The target is a winged helix-turn-helix domain-containing protein from Nocardioides, possibly a single domain of it.

Target sequence: MPRIARPDLPDVVEQAVEVFGARVRVALLRALNEHGPCTKAELHRLLGGSEANLHTHLMALEQAGVVRADPPRSDESGPVIRRYTVEHGQVEVLLEALGQAVRAPR

Starting nanobody, numbered sequentially along the chain: QVQLQESGGGLVQAGGSLRLSCVASGRTVNNNFDVWFRQAPGKERKFVAAIFKDYPIYAESVKGRFTISRDNAKNTVHLQMNSLKPEDTAVYYCHSYDPETRAAYWGKGTQVTVSS

Predicted starting complex, target first:
């Protein structure tokens, strides 16, 4: 059967789908909500899988603004152990964007 | 260095209107998530409204009463608040997040008080 054509969604809705449409990313957010600030090693212990894959998902969550790294990223590079926390405000923005897109129109 | 400054808060009777403004000083923040939050005394900070690339998003409690807009030429985000209710009483904070640079900015807040 032919695949559904890719719809033209608002950019904020696309970001919400990228965050909430991936089971690992939802599981990461749940683990952070449940356990508070975690390092990547602590999240790996909680969730399993590969550390490289976990890193990729954490970077995507940070890019979407739903997770914050502490210490924060900067122009300076280097090996740094970071703790991750949920940015609850941005999570709410993306959840509401999804709700607006799928519920009744204006 | 970007700094956000809210204005337009104050005391208003129920049913009235206020217009909040958030001016960004320093660099332009045109493609950011711009968000209004509010915090009542003793409560958690709550999402009110956001705008990203001219697409507005509203909390259910404010839909139809509040309108968010952005004036990119003036680096200003507005929140038009109509049909205000006592439960809208809070400190309102503006927040701007740049997803490309991951830079986040917060204003100091402006008090809105709605008397019954």
């Amino acid at each position: 059967m032919p695949r559904i054509a890719r719809p033209d969604l608002p950019d904020v809705v696309e970001q919400a789908v990228e965050v909430f449409g991936a089971r690992v990313r939802v599981a990461l957010l749940r683990a952070l909500n449940e356990h508070g600030p975690c390092t990547k090693a602590e999240l790996h212990r909680l969730l399993g899988g590969s550390e490289a894959n976990l890193h990729t998902h954490l970077m995507a969550l940070e890019q979407a603004g739903v997770v914050r790294a502490d210490p924060p990223r900067s122009d300076e590079s280097g090996p740094v152990i970071r703790r991750y926390t949920v940015e609850h405000g941005q999570v709410e923005v993306l959840l509401e964007a999804l709700g607006q897109a799928v519920r009744a129109p204006r | 260095q970007v700094q956000l400054q809210e204005s337009g808060g104050g005391l208003v009777q129920a049913g009235g209107s206020l217009r909040l403004s958030c001016v960004a000083s320093g660099r332009t923040v045109n493609n950011n998530f711009d968000v209004w939050f509010r915090q009542a005394p003793g409560k958690e900070r709550k999402f009110v409204a956001a705008i990203f690339k001219d697409y507005p998003i509203y909390a259910e409690s404010v839909k139809g009463r509040f309108t968010i807009s952005r004036d990119n030429a003036k680096n200003t985000v507005h929140l038009q608040m109509n049909s205000l209710k006592p439960e809208d009483t809070a400190v309102y904070y503006c927040h701007s997040y740049d997803p490309e640079t991951r830079a986040a900015y917060w204003g100091k807040g402006t008090q809105v008080t709605v008397s019954s």

Every structure and binding effect described here is a computer prediction, not a measurement.

P99A/E100K is evaluated for its effect on binding, and the predicted call is unfavorable. In the binder's CDR3, Pro99 only grazes target Gln15 and Gln63, and Glu100 brushes Gln63. Neither replacement holds a steady contact. Binder Tyr97 gains a hydrogen bond to the backbone of target Gly65, so the contacts do not readily explain the loss. The starting design remains the current lead.

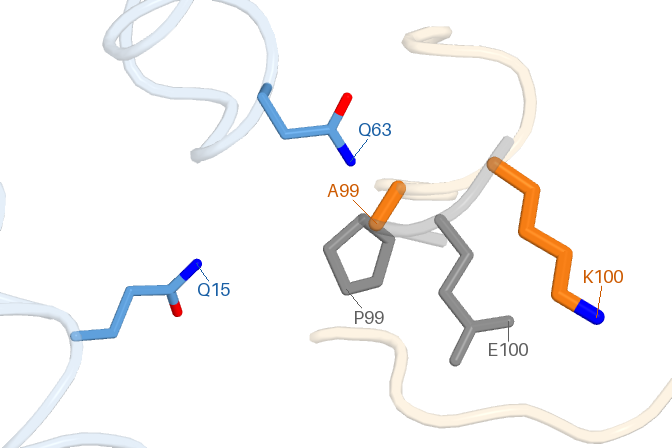
P99A/E100K is shown near target Gln15 and Gln63, with old side chains in gray, new ones in orange and target residues in blue. Throughout, dashed lines are the polar contacts of just the one model drawn; the discussion ignores those that don't recur across predictions.

Under A50R/Y55G/Y58D/E100P, predicted affinity drops sharply, and no reliable complex emerges. In the current lead's CDR2, Ala50 sits against target Val93 and Tyr55 covers Pro10, Val12 and Val13, while binder Tyr58 and Glu100 are peripheral. Crowding a valine with arginine and stripping the ring from a nonpolar patch are both plausible causes.

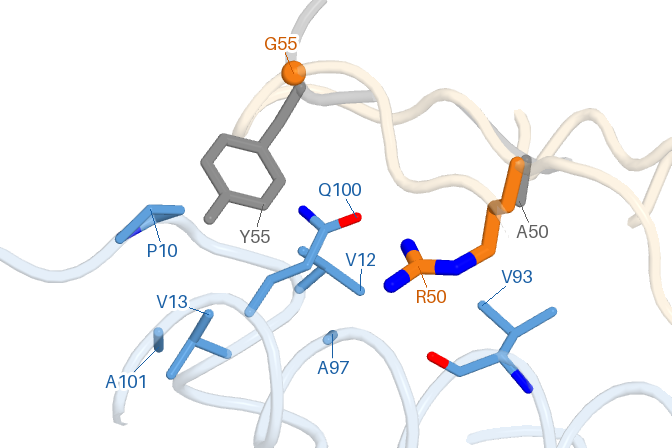
Y55G and A50R are laid onto the earlier pose, near target Pro10, Val12, Val13 and Val93.

Y97W/R102E, applied to this binder, is predicted to yield a much looser binder, with no dependable pose. In CDR3, Tyr97 hydrogen-bonds to the backbone of target Glu62 and Gln63, and Arg102 forms a salt bridge with Glu62. Tryptophan lacks the tyrosine hydroxyl, and a glutamate at 102 would face a like charge.

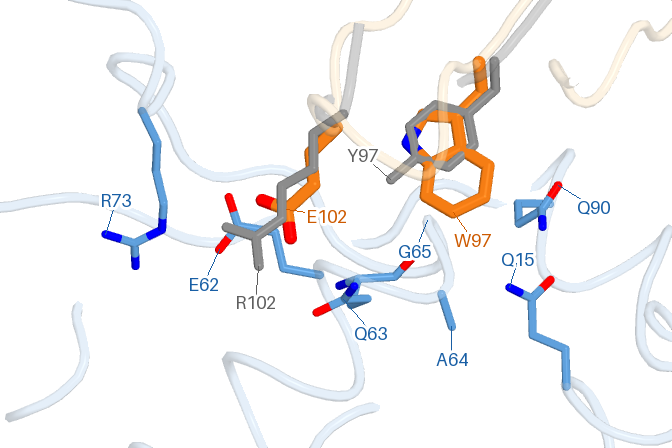
Y97W/R102E is shown with target Glu62, Gln63, Gly65 and Arg73.

For Y97W/R102L, the computed call is favorable, and this design becomes the current lead. Binder Trp97 trades the backbone hydrogen bonds for contact with target Ala64, Gly65 and Gln90. Leu102 still rests against target Glu62, giving up the salt bridge but also a like-charge encounter with Arg73. Binder Lys63 gains a salt bridge to target Glu96. Only position 102 differs from the previous design, so glutamate was the liability there, probably through repulsion by Glu62.

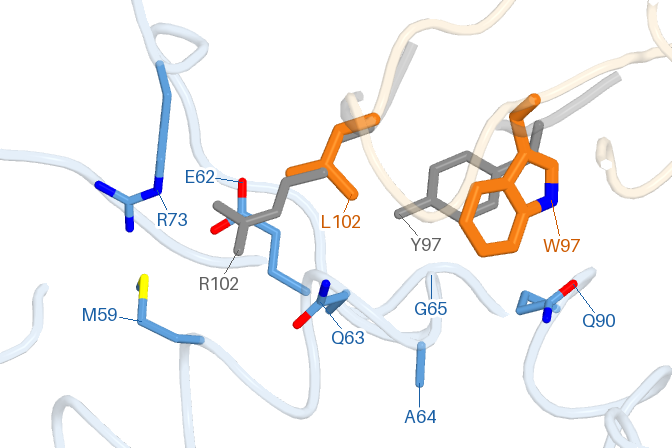
Y97W/R102L is shown with target Glu62, Ala64, Gly65, Arg73 and Gln90.

With F33Q/K53R/Y55L/W97Y, modelled affinity falls steeply, and the binder cannot be placed with confidence. The mutations shrink Trp97 and remove the rings of Phe33, which lies in CDR1 against target Val12 and Gln15, and of Tyr55. They also alter Lys53, the salt-bridge partner of target Asp11. Arginine keeps that charge, so lost aromatic surface seems the likelier cause.

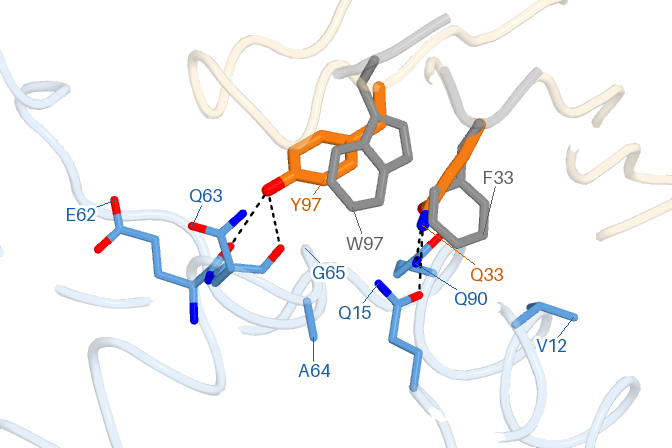
W97Y and F33Q are shown with target Val12, Gln15, Ala64, Gly65 and Gln90.

Y55W/I57L/Y58F/L102I is expected to yield a far looser binder. Trp55 keeps the tyrosine's contacts and extends to target Ala97 and Gln100. Its neighbor Leu57 touches those two as well but leaves target Val12 and Glu96. Phe58 retains a backbone hydrogen bond to target Gln100, and Ile102 adds target Gln63. Meanwhile, binder Phe33, Ala50 and Lys53 lose contact with target Gln15, Val93 and Asp11, respectively. A bulkier CDR2 may gain surface at its neighbors' expense.

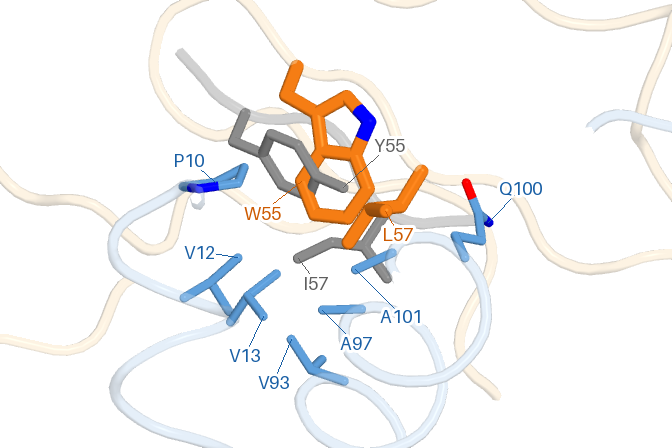
Y55W and I57L are shown with target Pro10, Val12, Val13, Ala97 and Gln100.

V35G/W97Q receives an unfavorable predicted call. Gly35 gives up a light touch on target Val93, and Gln97 replaces the broad indole contact with a hydrogen bond to the backbone of target Gly65. The pose shifts, separating binder Phe33 from target Val12 and Gln15, and binder Ala50 from Val93. The smaller side chains may no longer hold the binder in register.

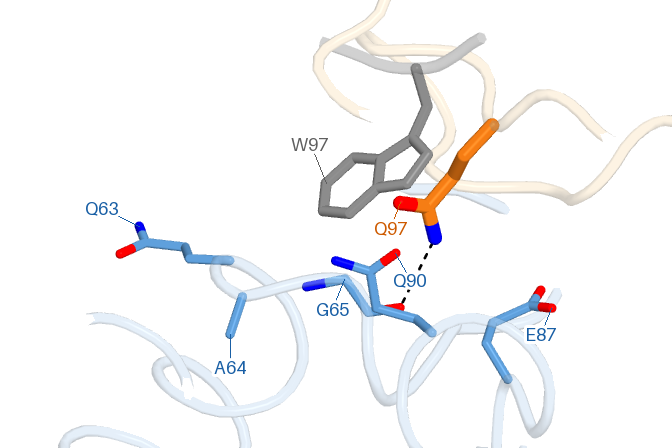
W97Q is shown with target Ala64, Gly65 and Gln90.

Under F33H/Y55S/I57V/P99W, computed affinity goes down greatly, and the binding mode becomes uncertain. Binder Phe33, Tyr55 and Ile57 all touch target Val12, and each becomes smaller or more polar, which probably uncovers that hydrophobic spot. Trp99 adds bulk where proline merely skimmed target Gln63.

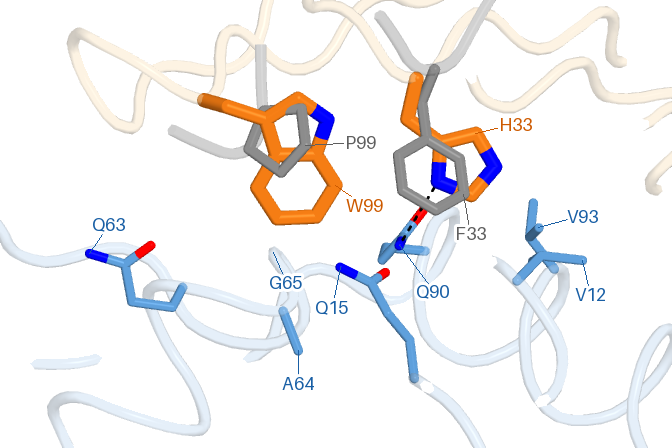
F33H and P99W are shown with target Val12, Gln15 and Gln63.

Y55R/P56A yields a looser binder in the prediction, and in a different pose. Binder Arg55 abandons the patch around target Val12 for salt bridges with Glu92 and Glu96, while Ala56 loses the proline's backbone hydrogen bond to target Gln100. The new charge pairs apparently do not repay the loss of the original fit.

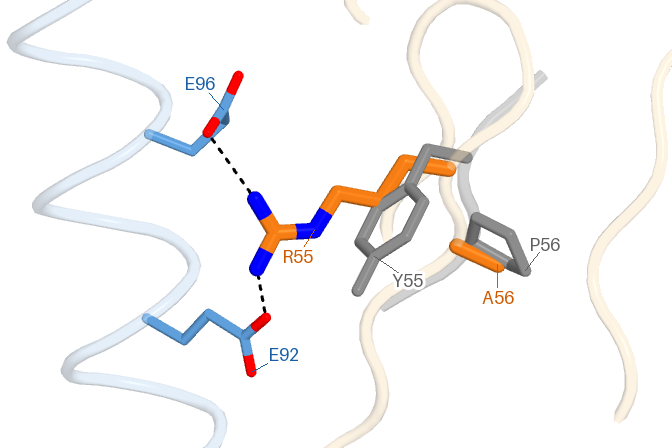
Y55R/P56A is shown with target Glu92 and Glu96, the old binder laid onto the new pose.

When V29I/F33R/D34N/I57L is evaluated, the predicted call is favorable, making it the current lead. Where Phe33 offered only nonpolar contact, binder Arg33 hydrogen-bonds to target Gln15, Gln90 and the backbone of Ala64. Arginine's long reach and multiple donors suit such amide-rich surroundings. Binder His95 also gains a hydrogen bond to Gln90, and Trp97 and Leu102 reach target Gln63. Leu57 keeps only target Ala97, binder Pro56 loses its bond to Gln100, and Ile29 and Asn34 make no lasting contact. Arg33 is the likeliest contributor, though it is not tested alone.

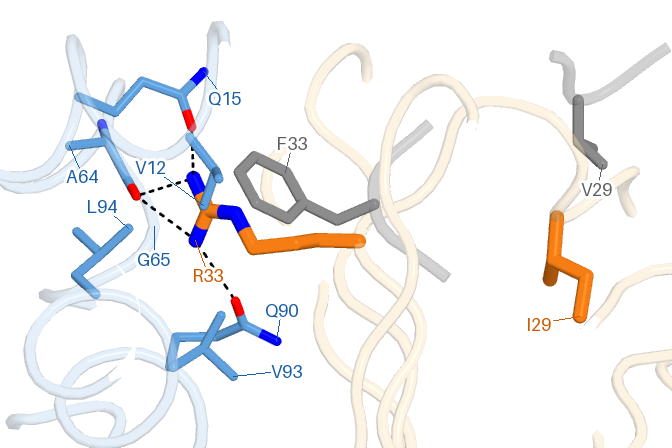
F33R and V29I are shown with target Gln15, Ala64 and Gln90.

Under R33N/Y55N/L57I/L102F, expected affinity plunges, leaving no trustworthy pose. Asparagine is probably too short to reproduce the hydrogen bonds of binder Arg33, and too polar to replace Tyr55 over target Pro10 and Val12. Any effect of changing the leucines beside target Ala97 and Glu62 cannot be separated out.

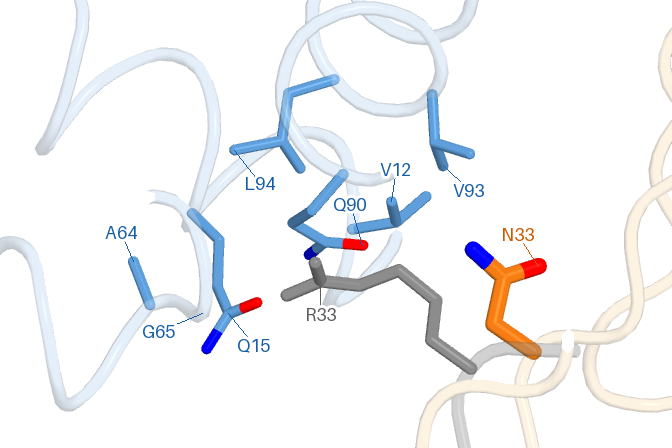
R33N is shown with target Gln15, Ala64 and Gln90.

L57Y/W97R is modelled as a much looser binder, again without a credible complex. Binder Leu57 meets the small target Ala97, where a tyrosine may not fit. Binder Trp97 spreads across target Gln63, Ala64, Gly65 and Gln90, an uncharged surface likely better matched by a flat ring than by a flexible cation.

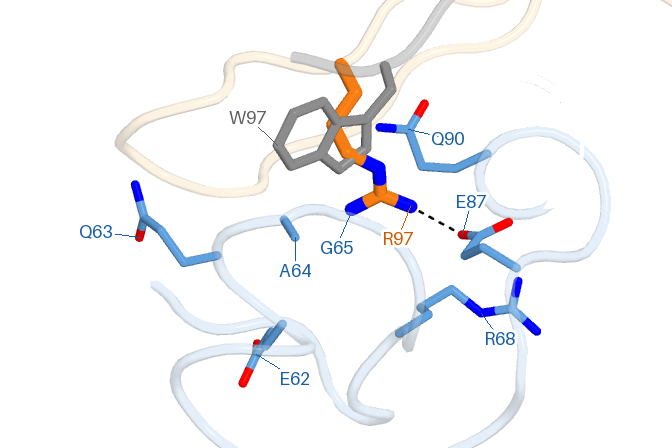
W97R is shown with target Gln63, Ala64, Gly65 and Gln90.

For R33F/F52Y/W97Y/L102R, the computed call is strongly unfavorable. Phe33 touches target Val12, Gln90 and Val93 but cannot make the arginine's hydrogen bonds, and binder His95 loses its bond to Gln90. Tyr52 keeps target Val12 but leaves Asp11, and Tyr97 covers less than tryptophan did. Arg102 restores the salt bridge to target Glu62 along with the nearby like charge of Arg73. Undoing the polar network around Gln90 plausibly accounts for much of the loss.

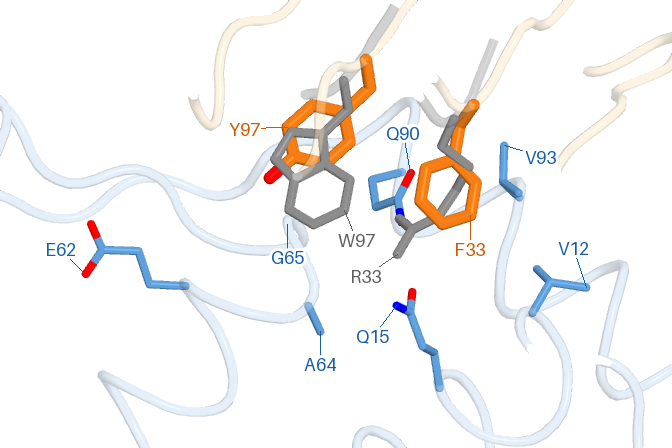
R33F and W97Y are shown with target Val12, Gly65, Gln90 and Val93.

Under T28S/F52Y, predicted affinity goes up, and this design becomes the current lead. Binder position 28 has no steady contact before or after. In CDR2, Tyr52 leaves target Val12, stays against Asp11 and adds a hydrogen bond to Gln15, which phenylalanine cannot offer. Binder Ala104 and Trp106 gain contact with target Glu87 and Gly89. Tyr52 made no such bond in the previous design, so its value may depend on neighbors such as Arg33.

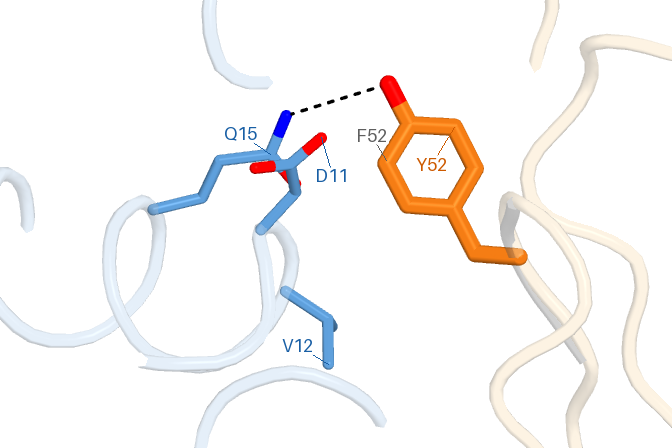
F52Y is shown with target Asp11, Val12 and Gln15.

R33P/Y55F/Y58W/A104V is predicted to yield a far looser binder with a shifted pose. Pro33 loses all of the arginine's contacts and, lacking an amide hydrogen, cannot donate even a backbone hydrogen bond. Val104 loses target Glu87, and binder Tyr52 switches from target Gln15 to Gln90. Phe55 and Trp58 preserve their predecessors' contacts, which makes position 33 the main suspect.

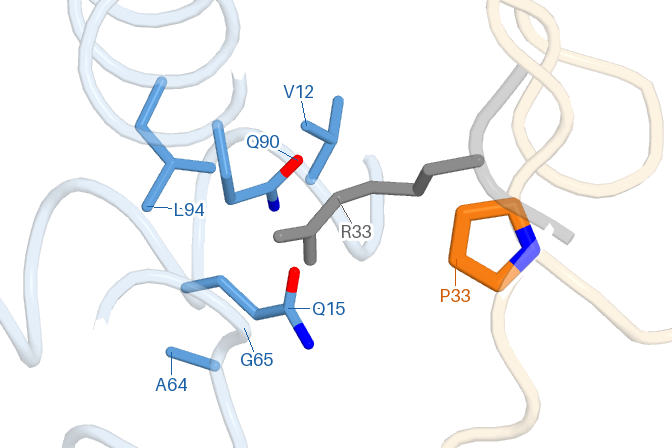
R33P is shown with target Gln15, Ala64, Gln90 and Leu94.

H95Y/S96Y draws a strongly unfavorable prediction. In CDR3, Tyr95 still hydrogen-bonds to target Gln90 but loses the histidine's contact with Glu87 and Gly89, and Tyr96 finds no steady partner where serine brushed Gln90. Binder Arg33 no longer lies snugly against target Gln90 and Leu94. Despite new contacts from binder Phe47 to target Glu92 and binder Leu57 to Val93, the larger rings seem to disrupt this closely fitted region.

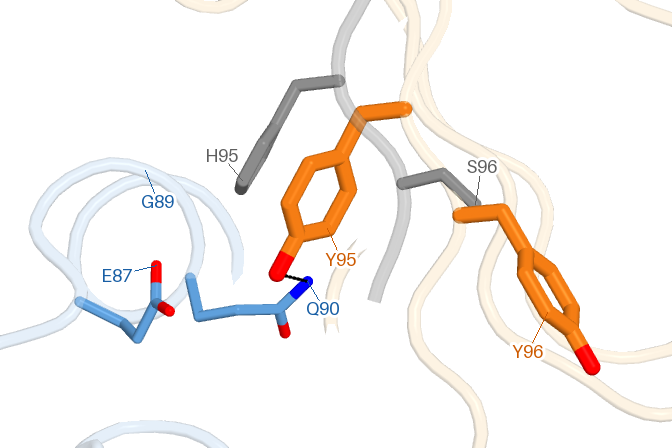
H95Y/S96Y is shown with target Glu87, Gly89 and Gln90.

The best design overall carries T28S/V29I/F33R/D34N/F52Y/I57L/Y97W/R102L. It is predicted to bind far better than the start, with a confidently modelled interface.

Final sequence: QVQLQESGGGLVQAGGSLRLSCVASGRSINNNRNVWFRQAPGKERKFVAAIYKDYPLYAESVKGRFTISRDNAKNTVHLQMNSLKPEDTAVYYCHSWDPETLAAYWGKGTQVTVSS

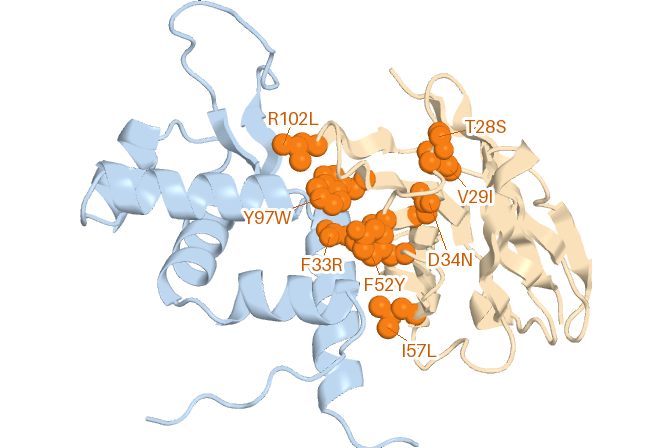
The final complex shows the target in pale blue and the binder in pale orange, with side chains that differ from the start as orange spheres.

For this target, the predictions favor a polar network around its Gln15 and Gln90, flanked by well-fitted nonpolar contacts. On the binder, that means a long hydrogen-bond donor, arginine, at 33, supported by Tyr52 and the compact His95. Position 97 does best with tryptophan across target Gln63 to Gly65, and 102 with leucine beside target Glu62. Binder Tyr55 covers target Pro10 and Val12, Lys53 pairs with target Asp11, and Leu57 meets target Ala97. Binder Val35, Phe47 and Ala50 surround target Val93, with framework Phe37 and Trp106 against target Gly89.

The clearest thing to avoid is an acidic residue at binder position 102. The predictions also disfavor designs with small, polar or charged replacements at 55, smaller or charged residues at 97, short side chains or proline at 33, and extra bulk at 50, 57, 95 or 96. Because those mutations come in combinations, each is a caution rather than an isolated effect.